The target was a transition state regulator from Bacillus.

Target sequence: MKSLGLVRKVDDLGRVVLPKELRDVLNIKHKDSIEIFREDEMIILRKYKPEGCIITGESSGQIMSLSGGIKLSYEGAEIISQEIKDKLKNGSLG

Starting minibinder sequence: HLGVTAVARGGELTIRAPPYLLALFDRMVAAWQRAVAIGNRRLERRASNNIFEFPSILVMYANGKISARELRAEVNEQDRIYRRIARELRRQ

Co-folded model of the target and the binder:
Amino acid sequence: MKSLGLVRKVDDLGRVVLPKELRDVLNIKHKDSIEIFREDEMIILRKYKPEGCIITGESSGQIMSLSGGIKLSYEGAEIISQEIKDKLKNGSLG
Amino acid sequence: HLGVTAVARGGELTIRAPPYLLALFDRMVAAWQRAVAIGNRRLERRASNNIFEFPSILVMYANGKISARELRAEVNEQDRIYRRIARELRRQ
């Protein structure tokens, strides 16, 4: 898979440079970014994963890498760990 | 029926399209790369808009929101925009 090197950030407080149809299909929110790839008979659009913590947005300091390309700061890990514990205890999955 | 499909799964959107549509998209990408190379920010932004608008049109068709005739019209409009960008790039 070959990235085109084109990343577009959704910004300007709801002024979106990304077409609505793509936002809807990818469930894009404010501050998300999109990356485009071209391969074979395909055009592929994917949410661009920041290099920093997916919870806090931190890109420096202690950043851990998890399965699936997930990156978390220490603070982000504390937040999501508690949220996961709460959802599992409350049966949100069942 | 034009061989255009769009599948969204897990935060990823995959669009399949016939060669002639992909060739147009590839030309749009090349124009963007050229605008970046010469440092023309205005043309770079216009080319980037062109690149993101094109897949949106394909998705609308694949999802039944526009007809094949409307798809052809929208693609022709984006091709017209591309041609204008390419012409301006040659003047640089």
């Amino acid at each position: 898979m070959k990235s085109l090197g084109l990343v577009r950030k959704v910004d300007d407080l709801g002024r979106v440079v990304l077409p609505k149809e793509l936002r809807d299909v990818l469930n894009i929110k404010h501050k998300d970014s999109i990356e485009i790839f071209r391969e074979d008979e395909m055009i592929i659009l994917r949410k661009y994963k920041p290099e920093g913590c997916i919870i806090t947005g931190e890109s420096s300091g202690q950043i851990m890498s998890l399965s699936g390309g997930i990156k978390l700061s220490y603070e982000g890990a504390e937040i999501i760990s508690q949220e996961i514990k709460d959802k599992l205890k409350n049966g949100s999955l069942g | 029926h034009l061989g255009v499909t769009a599948v969204a799964r897990g935060g990823e959107l995959t669009i399949r399209a016939p060669p002639y549509l992909l060739a147009l998209f590839d030309r749009m990408v090349a124009a963007w790369q050229r605008a970046v190379a010469i440092g023309n920010r205005r043309l770079e932004r216009r080319a980037s808009n062109n690149i993101f608008e094109f897949p949106s049109i394909l998705v609308m068709y694949a999802n039944g929101k526009i007809s094949a005739r409307e798809l052809r019209a929208e693609v022709n409009e984006q091709d017209r925009i591309y041609r204008r960008i390419a012409r301006e790039l040659r003047r640089q």

All structures and effects on binding described here were computed with a model rather than measured.

The first variant, E12Y/E53I/S56F, left predicted affinity essentially unchanged. On the binder's second strand, Tyr12 exchanged the glutamate's salt bridge with target Arg46 for a hydrogen bond and packing, and also reached target Met1. On the second helix, Ile53 met target Val16, while Phe56 lay against target Val16, Leu18 and Leu45, whereas the serine had touched Pro19. The added nonpolar contact brought no evident benefit, and the starting design remained the incumbent.

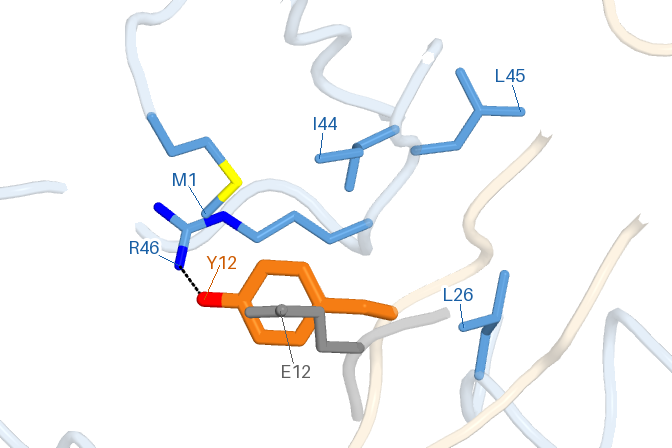
E12Y beside target Met1, Ile44 and Arg46, with the old side chain in gray, the new one in orange and target residues in blue. In every panel, a dashed line is a polar contact in that particular model; the text follows the consensus of the predictions, so the two can differ.

A17D/L22F/V29E was predicted to weaken binding greatly, and the variant could not be placed reliably on the target. In the incumbent, binder Ala17 had formed a backbone hydrogen bond with target Glu41, binder Leu22 had rested on target Arg38, Glu41 and Ile43, and binder Val29 on target Leu4. Either the new charges or the bulkier ring may have been incompatible with these sites.

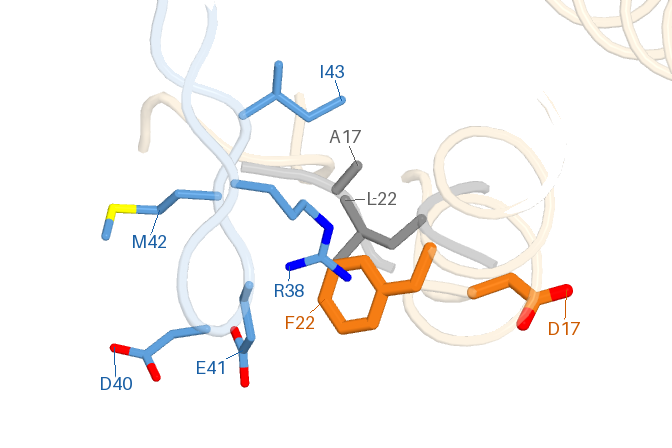
L22F and A17D laid onto the earlier design's pose, near target Arg38, Glu41 and Ile43.

With S56F/V59T/K65E, the modelled interface improved, and this variant became the incumbent. Where binder Ser56 had touched only Pro19, Phe56 filled a hydrophobic patch of target Leu13, Val16, Leu18, Pro19, Leu22, Ile34 and Leu45. Binder position 59 shifted from target Leu22 to Pro19 and Glu21. In the following loop, Glu65 gave up the lysine's salt bridge with target Glu21 and hydrogen-bonded to the backbone of target Lys20. Since S56F had also appeared in the neutral first variant, any benefit from the ring probably depended on the accompanying replacements.

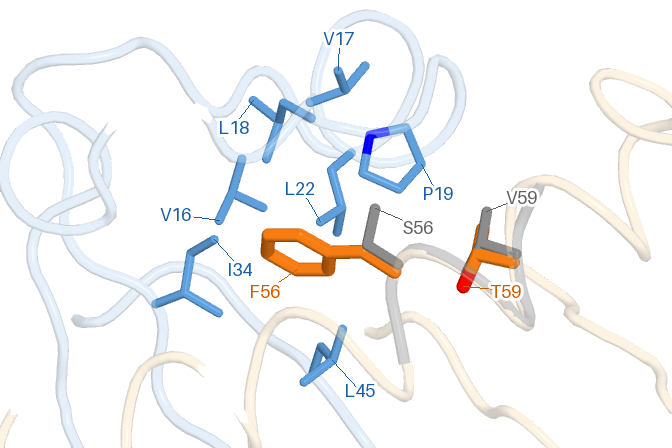
S56F and V59T near target Val16, Leu18, Pro19 and Leu22, with the old binder laid onto the new pose.

Predicted affinity fell sharply for L13E/E53D, for which no dependable complex emerged. Binder Leu13 had paired its backbone with target Leu45 and set its side chain against target Glu21, Leu22 and Leu45. A carboxylate would plausibly be ill-suited between an acid and two leucines, although the shortening of binder Glu53, which had touched target Val16, may have contributed.

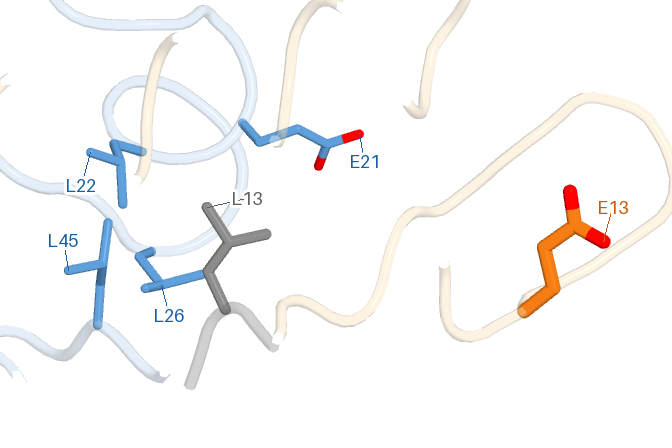
L13E laid onto the earlier design's pose, among target Glu21, Leu22, Leu26 and Leu45.

The variant V29E/F52D underperformed the incumbent in silico by a wide margin. Binder Phe52, on the second helix, had contacted target Leu6, Arg8, Leu13, Ile34 and Ile36. Asp52 gained a salt bridge with Arg8 but lost Leu6 and both isoleucines, while binder Glu29 still touched target Leu4. The ion pair was probably poor compensation for the burial of an aromatic ring, though the two replacements were not separated.

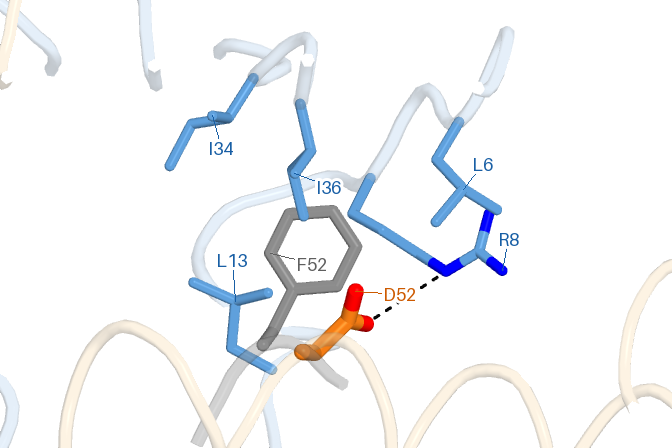
F52D with target Leu6, Arg8, Leu13, Ile34 and Ile36.

E12Y/E74R was predicted to strengthen binding, and both replacements were carried forward. Binder Tyr12 lost the salt bridge with target Arg46 but still lay along that residue and Ile44, and extended to target Met1. Arg74, on the binder's third helix, made no persistent contact, nor had the glutamate before it. The broader surface of tyrosine offered one explanation, but E12Y had also been in the neutral first variant, and an indirect effect of the charge reversal remained possible.

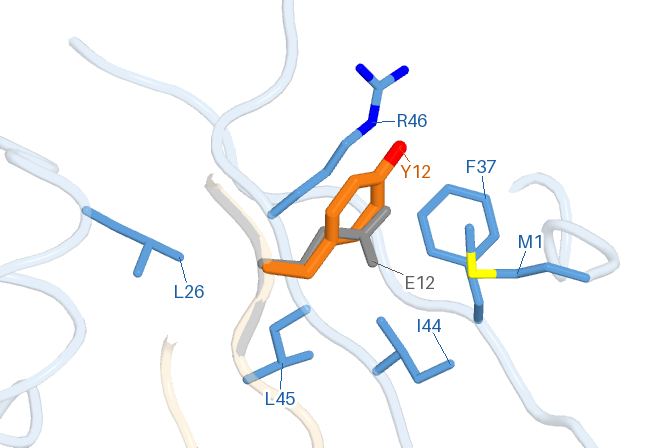
E12Y against target Met1, Ile44 and Arg46.

For S48A/F56A/N63R, all on the binder's second helix, predicted affinity was lower than for the new incumbent. Ala48 could not form the serine's hydrogen bond to target Arg8, and Ala56 kept no stable contact with the hydrophobic patch that phenylalanine had filled. Binder Arg63 formed a salt bridge with target Glu21 in place of a hydrogen bond, which apparently did not make up for these losses.

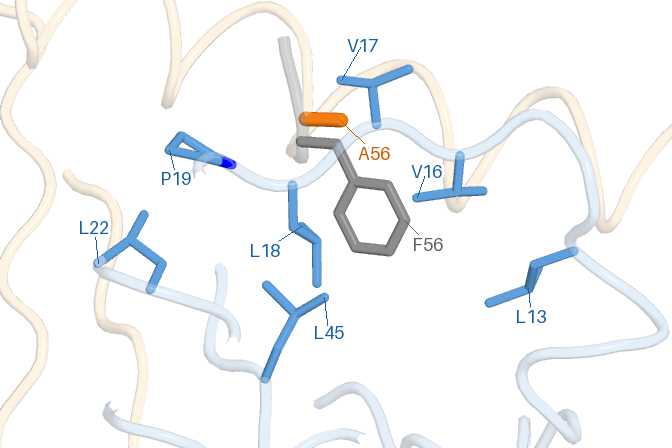
F56A facing target Leu13, Val16, Leu18, Pro19, Leu22 and Leu45.

The modelled interface deteriorated with I15L/N63R. Leu15, on the binder's second strand, preserved both the backbone hydrogen bond and the packing with target Ile43. Binder Arg63 touched target Glu21 but lost the asparagine's hydrogen bond and formed no salt bridge, while binder Phe56 lost target Leu45 and gained Val17. These modest rearrangements did not clearly identify a cause.

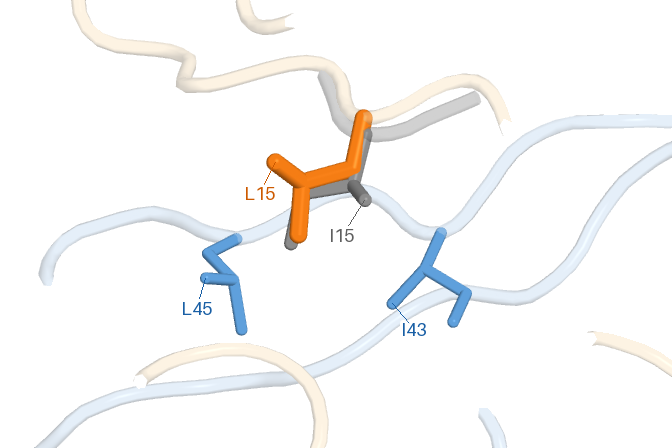
I15L next to target Ile43 and Leu45.

F56S/E65K, which restored two starting residues, was predicted to weaken binding. Binder Ser56 retained only Pro19 and Leu22 of the target's hydrophobic patch, while binder Lys65 traded the hydrogen bond to the target Lys20 backbone for a salt bridge with Glu21. The result suggested that this ion pair was worth less than the packing and hydrogen bond given up together.

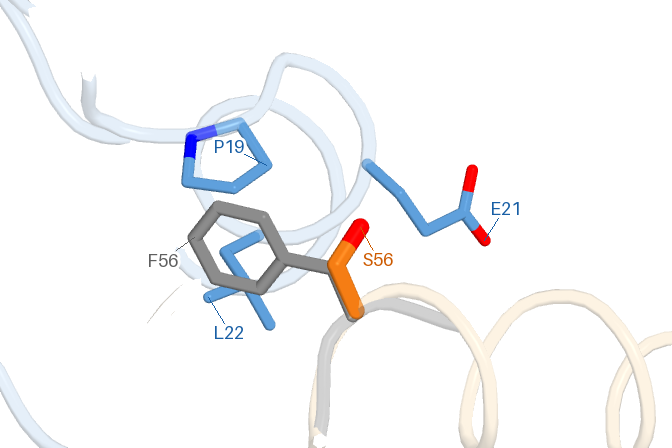
F56S near target Pro19, Glu21 and Leu22, with the old binder laid onto the new pose.

G11F/L22A/D26V gave a far lower predicted affinity, and the binder adopted a different pose. In the incumbent, its first helix had placed Leu22 against target Arg38, Glu41 and Ile43, with Asp26 forming a salt bridge to Arg38. Both positions now faced the target's C-terminal region, and binder Phe11, replacing a loop glycine that had only grazed the target, lay among target Ile54, Leu66, Ile70, Leu72 and Ile80. Removing the original anchors while adding an exposed ring may have favored this other site.

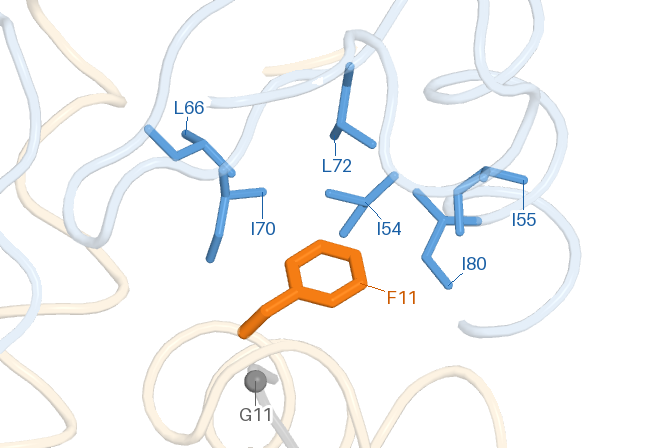
G11F among target Ile54, Leu66, Ile70, Leu72 and Ile80, with the old binder laid onto the new pose.

With S48A/F56A, predicted affinity fell steeply. Binder Ala48 again lacked the hydrogen bond to target Arg8, and binder Ala56 reached only target Pro19 and Leu22. The same pair had cost less when accompanied by N63R, so the salt bridge from binder Arg63 to target Glu21 may have softened the loss in that background. The contributions of the two alanines could not be distinguished.

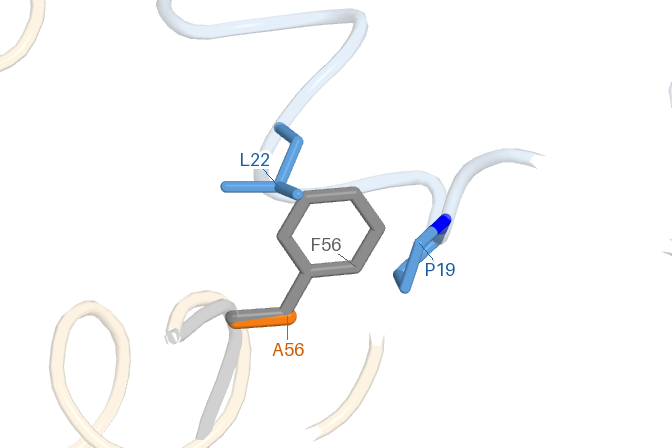
F56A beside target Pro19 and Leu22, with the old binder laid onto the new pose.

T14I/Q33R performed on a par with the incumbent in silico and was not retained. Ile14, on the binder's second strand, kept the threonine's contact with target Met42 and added Ile44, while Arg33 on the first helix merely brushed target Leu4. The hydrogen bond from binder Asn63 to target Glu21 disappeared, so small gains and losses may have cancelled.

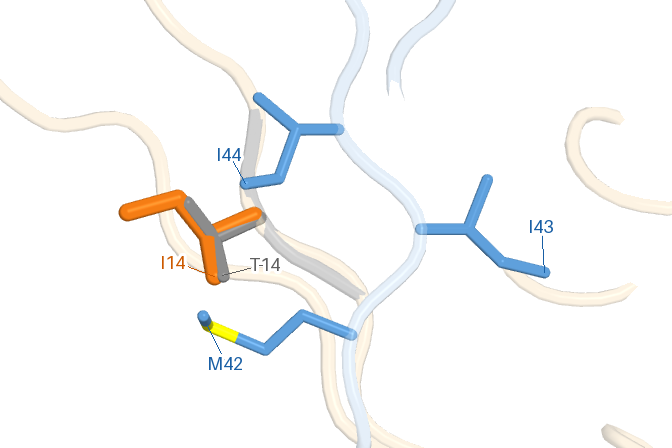
T14I alongside target Met42, Ile43 and Ile44.

The modelled interface deteriorated severely with R16Y/S48P/F56V. Binder Tyr16 touched target Met42 as the arginine had, but binder Val56 kept only target Val16, suggesting that a small hydrophobic side chain could not span the patch. Binder Pro48 lost the hydrogen bond to target Arg8 and, lacking a backbone amide hydrogen, may also have strained the second helix.

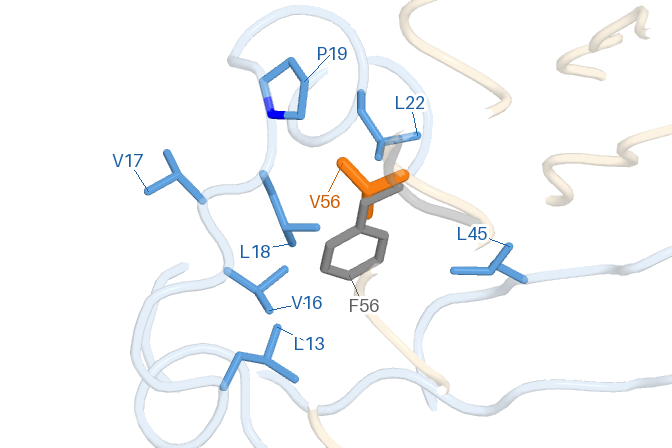
F56V facing target Leu13, Val16, Leu18, Pro19 and Leu22.

F52E/T59F was predicted to weaken binding substantially. Like the earlier aspartate, binder Glu52 formed a salt bridge with target Arg8 and still touched target Leu13, but it lost target Leu6, Val7, Ile34 and Ile36. Binder Phe59 extended the threonine's contact with target Pro19 to Glu21 and Leu22. Both variants with an acid at position 52 had thus fared much worse, consistent with a need for nonpolar bulk there, although each carried a second replacement.

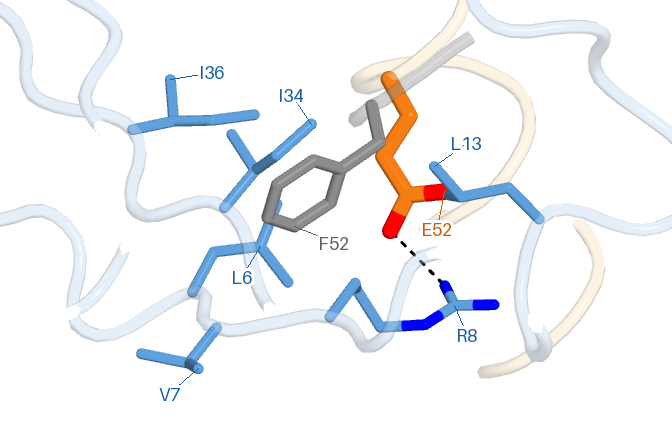
F52E with target Leu6, Val7, Arg8, Leu13, Ile34 and Ile36.

Predicted affinity held steady for L13F/E65R, and the incumbent was kept. Binder Phe13 maintained the backbone pairing with target Leu45 and the contacts with target Leu22 and Leu45, exchanging Glu21 for Leu26. Binder Arg65 left target Lys20 for a salt bridge with Glu21. Unless opposing effects cancelled, position 13 accepted a larger hydrophobic residue and position 65 tolerated either charge.

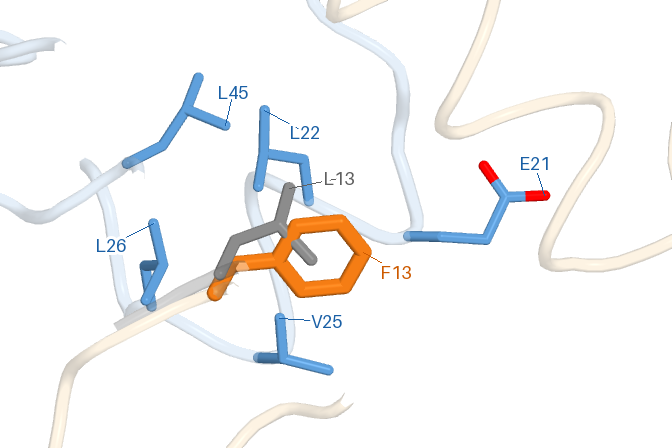
L13F among target Leu22, Val25, Leu26 and Leu45.

R16K/L22K/E65L greatly underperformed in silico and yielded no trustworthy binding geometry. Lysine at binder position 22 would have put a positive charge where leucine had rested against target Arg38 and Ile43, a plausible source of disruption. However, binder Leu65 could not reproduce the glutamate's hydrogen bond to target Lys20, and binder Lys16 replaced an arginine that had covered target Met42, so the cause remained unresolved.

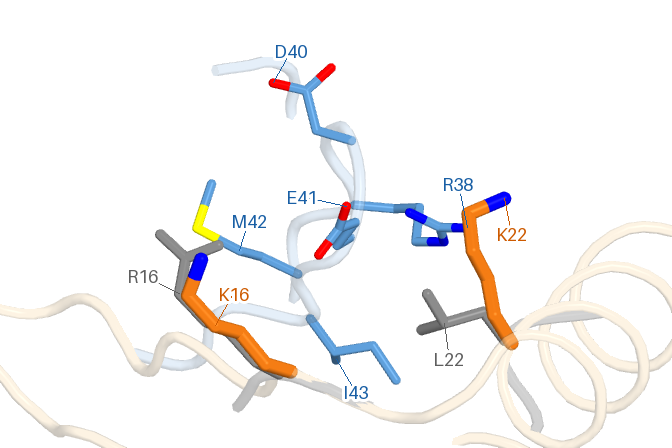
L22K and R16K laid onto the earlier design's pose, near target Arg38, Glu41, Met42 and Ile43.

Y12E/F54Y/E65K lowered predicted affinity. Binder Glu12 recovered its salt bridge with target Arg46 at the expense of Met1, and binder Lys65 paired with target Glu21 instead of contacting Lys20. Binder position 54 made no lasting contact as either phenylalanine or tyrosine. Once more, added salt bridges seemed not to repay the contacts lost, which included that between binder Phe56 and target Leu13.

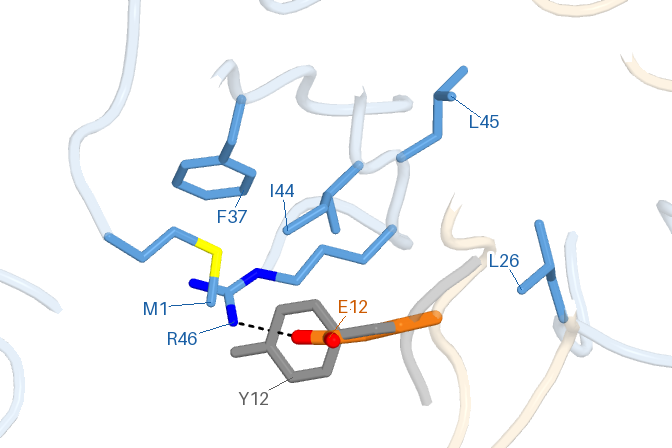
Y12E beside target Met1, Ile44 and Arg46.

Y20R/P55A outperformed the incumbent in silico and replaced it. Position 20, on the binder's first helix, had no consistent target contact before or after. On the second helix, Ala55 touched target Leu45, whereas the proline had touched Ile43. Elsewhere, binder Arg45 gained a backbone hydrogen bond with target Arg8 and binder Trp32 reached target Gly5, though some other packing was lost. Removing a proline may have let the helix settle more favorably, but neither replacement was tested alone.

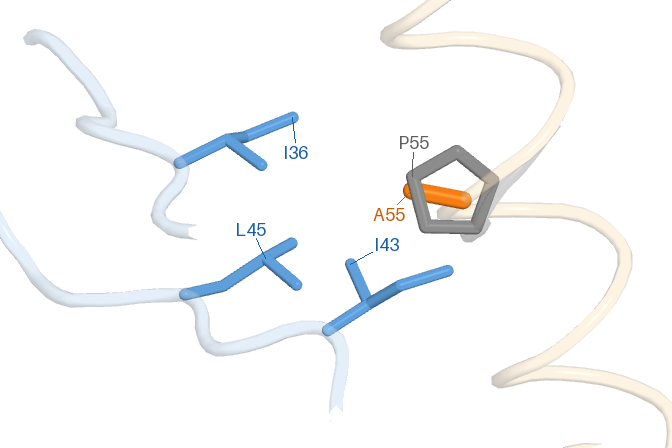
P55A near target Ile36, Ile43 and Leu45.

This variant was the best design overall. It carried E12Y/Y20R/P55A/S56F/V59T/K65E/E74R, its interface was modelled with confidence, and its predicted affinity was far higher than that of the starting design.

Final minibinder sequence: HLGVTAVARGGYLTIRAPPRLLALFDRMVAAWQRAVAIGNRRLERRASNNIFEFAFILTMYANGEISARELRARVNEQDRIYRRIARELRRQ

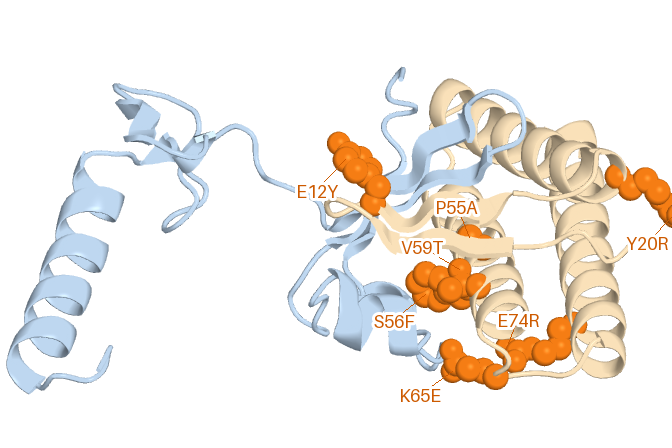
The whole final complex, with the target in pale blue, the binder in pale orange and the side chains that differ from the start as orange spheres.

Taken together, the predictions favored a binder that presented two large hydrophobic side chains from its second helix: Phe52 against target Leu6, Leu13, Ile34 and Ile36, and Phe56 across the patch around target Val16, Leu18, Leu22 and Leu45. Alongside them, the binder's second strand paired with the backbone of target Ile43 and Leu45, with leucine or phenylalanine at position 13, isoleucine at 15, and tyrosine at 12 over target Met1, Ile44 and Arg46. The favored designs also kept binder Leu22 and Asp26 against target Arg38, binder Val29 on target Leu4, and hydrogen bonds from binder Ser48 to target Arg8 and from binder Asn63 to target Glu21. Alanine at binder position 55 was preferred to proline, at least in company with Arg20, while position 65 appeared less demanding about charge.

The predictions disfavored variants that shrank binder Phe56, introduced charge at the nonpolar binder positions 13, 22, 29 or 52, or stripped the contacts around target Arg38. Because replacements always came in groups, these assignments remained inferences, but the recurring pattern was that a new salt bridge did not compensate for lost hydrophobic packing.